The target is a transcriptional regulator from Achromobacter.

Target sequence: MIENDIFKALADPTRRAIFEKLAPGGMNASALRVGMDISQSAMSQHLAVLRKAGLVREERQGRFVNYEVDPDGLALIAGWLSKYRAYWPARVDALKALLKDMDQ

Starting binder: SEEEEKEAEIKELLEEQFEGLVAIKVLLSAGIPEALTEEEYEDMVELAELLERYRERVDDGELAELVDKVISIIKTIIRIYEQ

Modelled complex:
Amino acid sequence: MIENDIFKALADPTRRAIFEKLAPGGMNASALRVGMDISQSAMSQHLAVLRKAGLVREERQGRFVNYEVDPDGLALIAGWLSKYRAYWPARVDALKALLKDMDQ
Amino acid sequence: SEEEEKEAEIKELLEEQFEGLVAIKVLLSAGIPEALTEEEYEDMVELAELLERYRERVDDGELAELVDKVISIIKTIIRIYEQ
């Protein structure tokens, strides 16, 4: 269930871009909007979804609010990937075999 | 047909891989190099090459979009890992 919330939040390409932009370090919402063609209200809504999913947290920096990646969210993604990885080699092998067969 | 059955299986496998690829990309972007093993990296390189050739044969718009999306994310993962 928690993993489902995380991947629902990251299903949107704009939210993935926001999350990835925050990965090197936190920034405020105005800085996040640079290079993104979205309104301030749309950014606020995306950040709320990411925060509710546990992927982003707010951090007060003086009078301003910074957003940063939540380490707990990264840990949940890593935990999910660890479980998923058990099935991955067989799936990749099957996919490669099918593609090679069709390629001649 | 046999070919349509293989395309459906490829589509299903690609859909199953996408969330894992998103997870790997996110973790690598956050500076966690353990998100991808060297063996998995080598698999990604081979898979991207195979998918690029397969893409030339795809007529179905939905499958084409999925293949393009998977190629794109794999190539991004490769670029980040090689840095």

Every structure and binding outcome here is predicted by computer, not measured.

Problem: Binder K69, on helix 3, makes no steady contact with the target. What does K69→D do?

Solution: The mutant comes out ahead in the prediction and becomes the best design so far. D69 grazes target R16, and binder L21 gains contact with target W88. Negative charge probably suits the arginine's neighborhood better than positive charge.

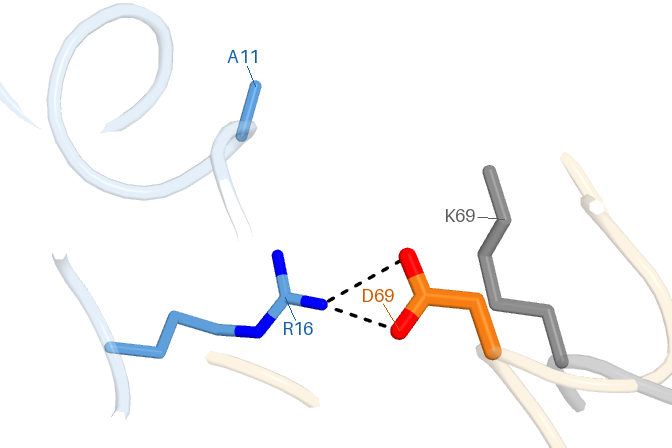
K69→D with target A11 and R16; close-ups show the old side chain gray, the new one orange and target residues blue. Dashes in these pictures mark polar contacts in a single prediction; the text goes by what most predictions agree on, which may be fewer bonds.

Problem: Binder Q17, on helix 1, brushes target Y84, W88, R91, V92 and L95. How does Q17→V fare?

Solution: It ranks far worse, so Q17 stays. Valine packs against target W88, R91 and V92, but binder V22 loses target F7. Valine branches close to the backbone, which may unsettle the helix.

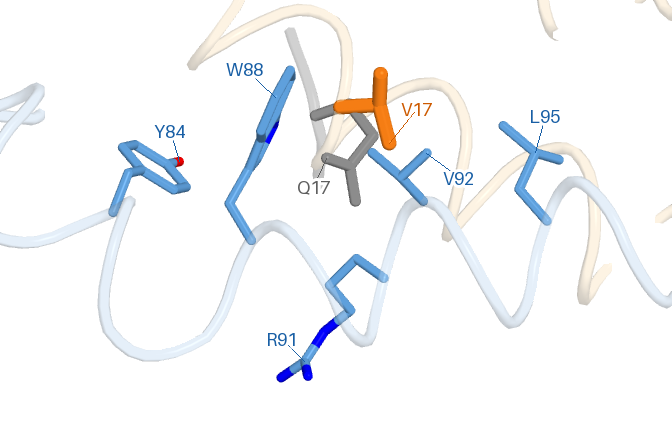
Q17→V with target Y84, W88, R91, V92 and L95.

Problem: Binder V26, on helix 1, rests against target F19. What follows from V26→A?

Solution: The mutant is predicted to bind more weakly and is dropped. Alanine still touches target F19, but binder A23 loses target L81. The smaller side chain likely underfills this hydrophobic patch.

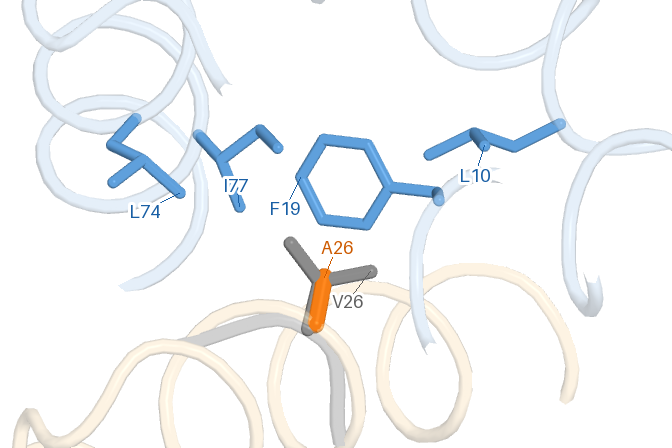
V26→A with target L10, F19, L74 and I77.

Problem: Binder E16, on helix 1, forms a salt bridge with target R91 and a backbone hydrogen bond to target Y84. What about E16→D?

Solution: It ranks about the same and is not kept. The shorter aspartate loses both interactions, suggesting that neither is essential.

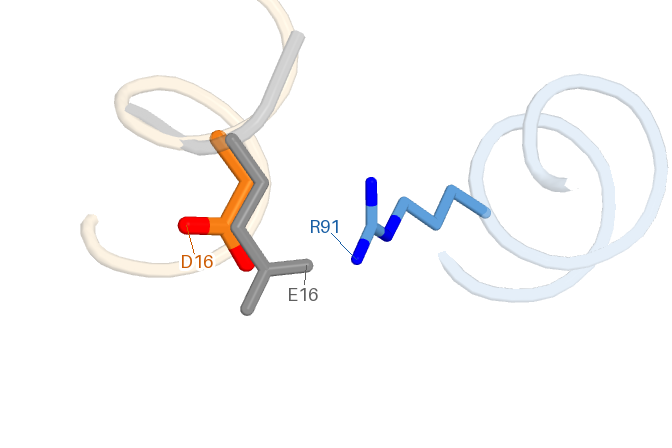
E16→D with target R91.

Problem: Binder S29, on helix 1, lightly touches target E20 and A23. How does S29→G compare?

Solution: The mutation is expected to hurt, so serine remains. Glycine only skims target A23. So small a contact change explains little; glycine's flexibility may loosen the helix.

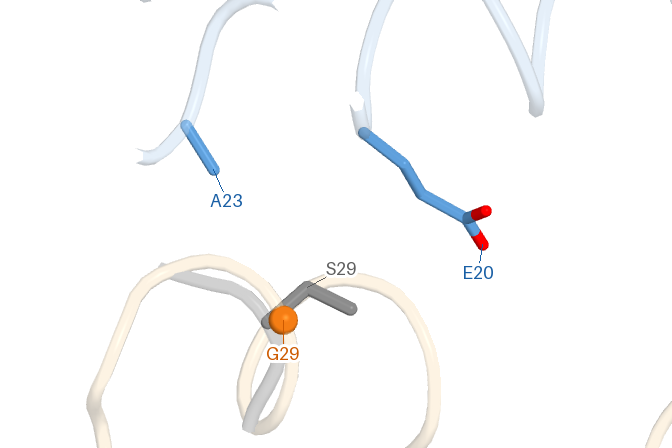
S29→G with target E20 and A23.

Problem: Binder A23, on helix 1, sits against target F7, W80 and L81. What happens with A23→V?

Solution: The mutant comes out far behind in the prediction and is discarded. Valine adds target I77, yet binder L21 and V22 lose target W88 and F7, respectively. Extra bulk in a snug spot probably pushes the neighbors away.

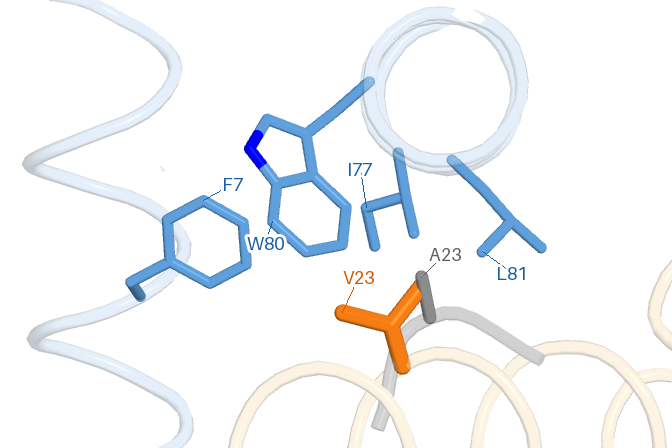
A23→V with target F7, I77, W80 and L81.

Problem: Binder L27, on helix 1, touches target I77 and A78. On helix 2, E46 pairs with target K96 and K100, and L47 meets target L95. What do L27→Q, E46→D and L47→R do together?

Solution: They are predicted to diminish binding sharply, and none is kept. The mutant cannot be placed reliably on the target. Polar groups at two hydrophobic contacts are a plausible cause, but no single mutation can be blamed.

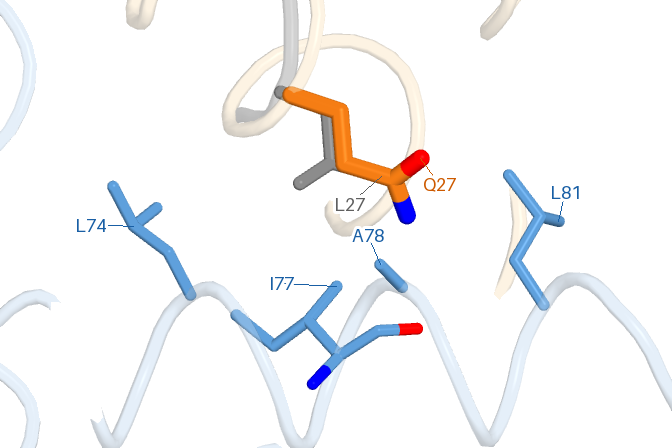
L27→Q with target L74, I77, A78 and L81, the mutant laid onto the earlier design's pose.

Problem: Binder K25, on helix 1, forms a salt bridge with target E20 but lies near the like-charged target R16. What is the effect of K25→W?

Solution: The mutant is predicted to bind more tightly and becomes the best design so far. Tryptophan lies against target L10, R16, F19 and E20, while binder F18 gains target A11. Broad packing and relief from repulsion apparently outweigh the lost salt bridge.

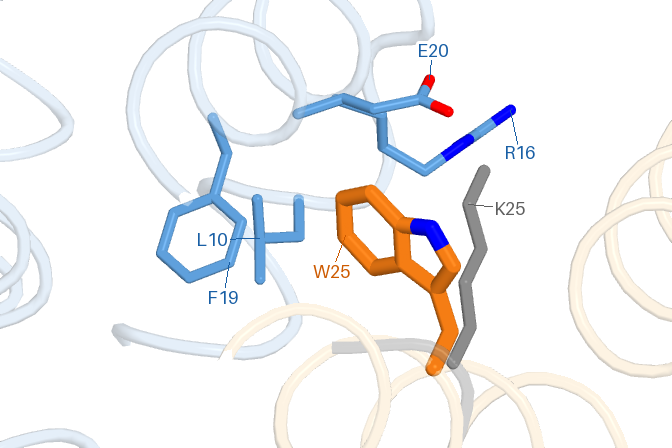
K25→W with target L10, R16, F19 and E20.

Problem: Binder A23 contacts target F7, W80 and L81; R57, on helix 2, pairs with target D103; and D69 grazes target R16. How do A23→I, R57→Y and D69→N fare together?

Solution: The mutant ranks far worse and is set aside. Its binding geometry is too uncertain to read. Crowding at position 23 would echo the valine result, though the two lost charges may also matter.

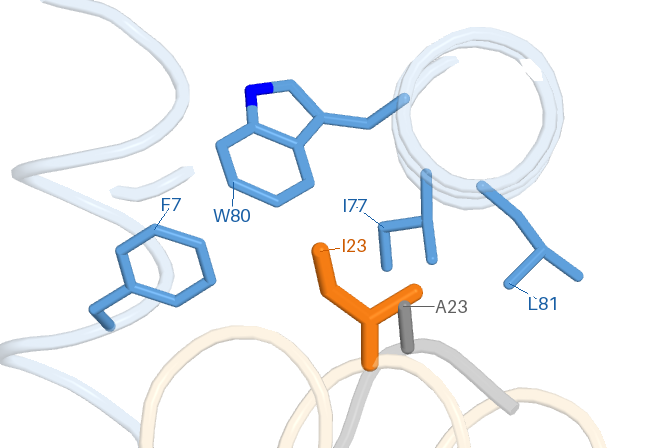
A23→I with target F7, I77, W80 and L81.

Problem: Binder I10, on helix 1, touches target L98 and L99. What does I10→R change?

Solution: Predicted binding holds level, and I10 stays. Arginine lies along target L98 and M102, so the nonpolar stem of its side chain may stand in for isoleucine.

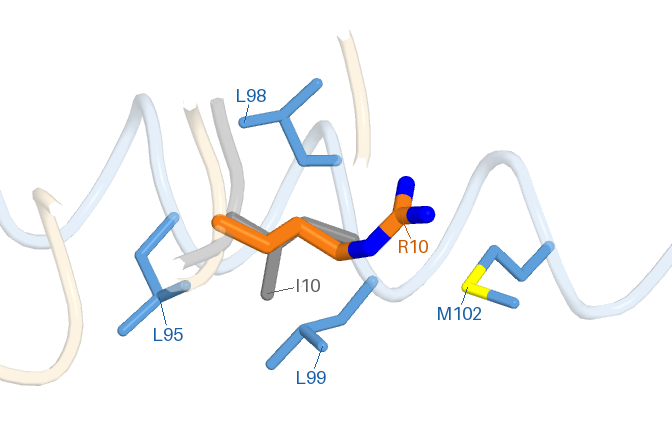
I10→R with target L95, L98, L99 and M102.

Problem: Binder Q17 now hydrogen-bonds to target W88, which binder L21, also on helix 1, touches too. Loop residue D60 has no steady target contact. What comes of Q17→L, L21→F and D60→E?

Solution: Together they are expected to help, and all three enter the best design so far. L17 packs against target W88, R91 and L95, F21 retains W88, and E60 stays clear. Binder D69 and I73 also engage target R16, through a salt bridge and packing, respectively. Leucine suits a helix better than valine and may improve the hydrophobic fit, but the credit cannot be divided.

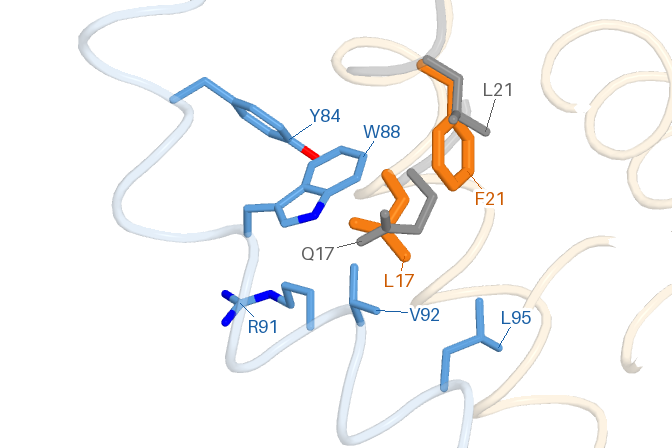
Q17→L and L21→F with target Y84, W88, R91, V92 and L95.

Problem: On binder helix 1, E3 touches target M102, E19 meets target F7 and W80, and V22 meets target F7 and L10. What do E3→V, E19→P and V22→I do?

Solution: The prediction scarcely moves, and none is adopted. V3 loses its contact, while P19 and I22 keep the same partners. Preserved packing may explain the tolerance, although proline usually disrupts helices.

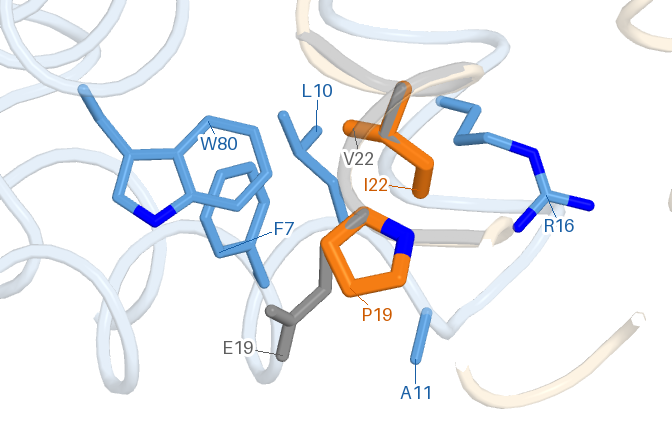
V22→I and E19→P with target F7, L10, A11, R16 and W80.

Problem: Binder A23 now rests on target F7 and W80. How does A23→M compare?

Solution: It comes out behind in the prediction, so alanine remains. Methionine adds target I6 and I77, but binder D69 and I73 lose target R16. Bulk again seems to displace other contacts, with flexible methionine perhaps less disruptive than valine.

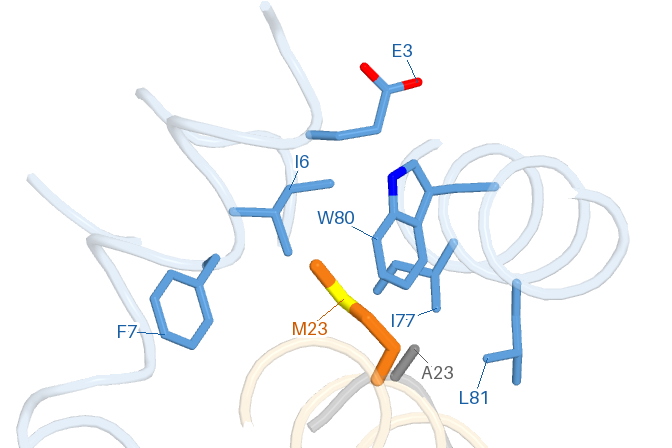
A23→M with target I6, F7, I77, W80 and L81.

Problem: Binder W25 covers target L10, R16, F19 and E20; R57 hydrogen-bonds to the backbone of target M102; and I73, on helix 3, touches target R16. What follows from W25→L, R57→K and I73→W?

Solution: The mutant is predicted to bind far more weakly and is dropped. L25 merely brushes target R16, K57 adds a salt bridge to target D103, and W73 lands on target F7 and L10. Losing the tryptophan at 25 and rearranging the nearby packing may both contribute; neither is isolated here.

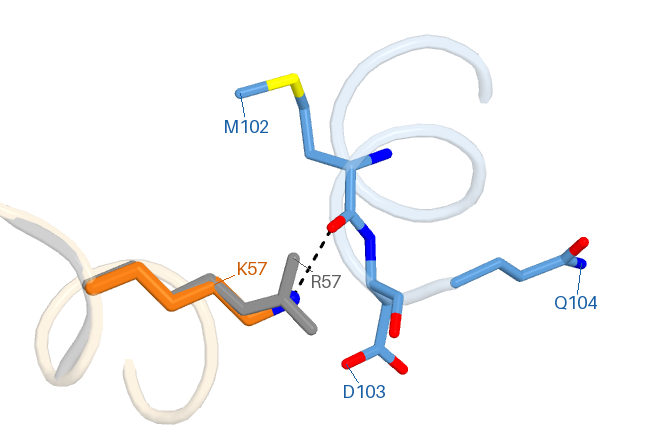
R57→K with target M102, D103 and Q104, the old binder laid onto the new pose.

Problem: Binder Y54, on helix 2, lies against target L99 and M102. What does Y54→F do?

Solution: It ranks about level, and tyrosine stays. Phenylalanine keeps target L99 but loses M102, suggesting that the hydroxyl and that contact matter little.

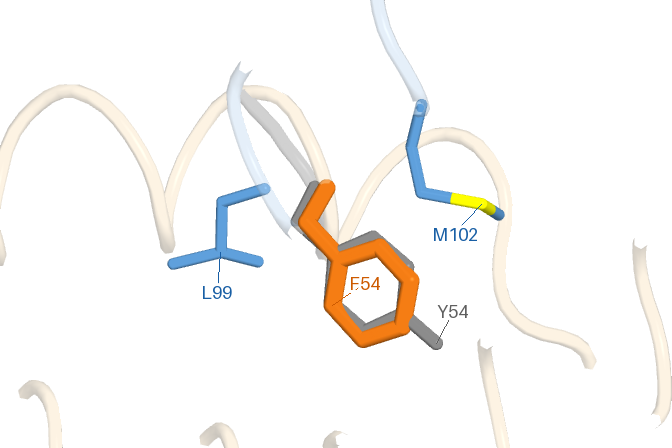
Y54→F with target L99 and M102.

Problem: Binder L47 contacts target L95 and K96. How does L47→I fare?

Solution: Predicted binding is essentially unchanged, so L47 is retained. Isoleucine keeps both partners and adds target V92. Either hydrophobic shape appears to fit.

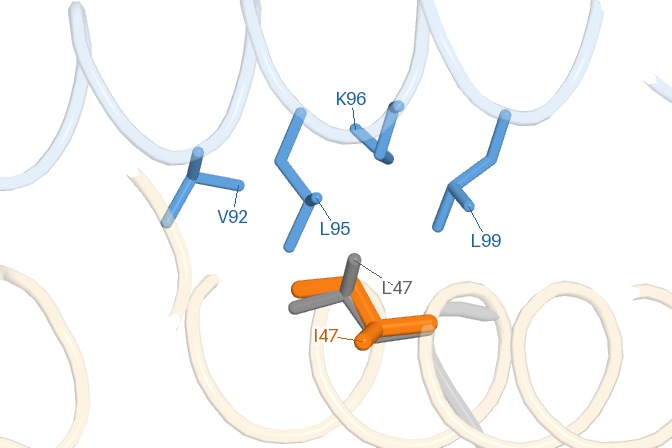
L47→I with target V92, L95, K96 and L99.

Problem: Binder D69 forms a salt bridge with target R16. What happens with D69→K?

Solution: The mutant ranks worse, and aspartate stays. Lysine only grazes target A11, and binder I73 loses target R16. This mirrors the first mutant and supports a preference for negative charge here.

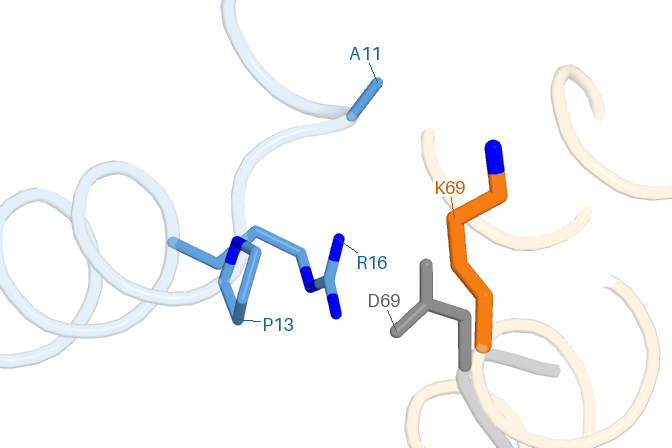
D69→K with target A11, P13 and R16.

The best design overall carries Q17→L, L21→F, K25→W, D60→E and K69→D. It ranks far better than the start, with a confidently predicted interface.

Final binder: SEEEEKEAEIKELLEELFEGFVAIWVLLSAGIPEALTEEEYEDMVELAELLERYRERVDEGELAELVDDVISIIKTIIRIYEQ

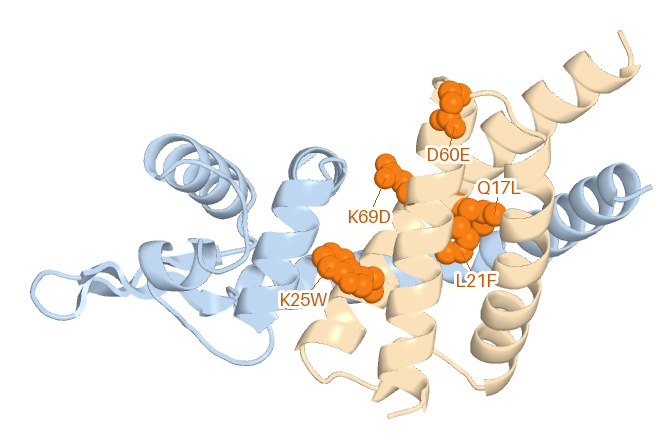
The final complex, with the target pale blue, the binder pale orange and side chains that differ from the start as orange spheres.

The predictions favor a largely hydrophobic face on binder helix 1. They prefer tryptophan at 25 over target L10, R16, F19 and E20, valine at 26 against target F19, and small alanine at 23 against target F7 and W80. Leucine at 17 and phenylalanine at 21, tested only in combination, suit the surface around target W88.

On helix 2, leucine or isoleucine at 47 and either tyrosine or phenylalanine at 54 serve against target L95 and L99. On helix 3, aspartate at 69 complements target R16. Binder positions 10 and 16 appear more forgiving.

The predictions disfavor larger residues at 23, valine at 17, alanine at 26, glycine at 29 and lysine at 25 or 69, near target R16. Less certainly, they argue against polar replacements at 27 and 47. An added contact is a poor bargain when it displaces its neighbors.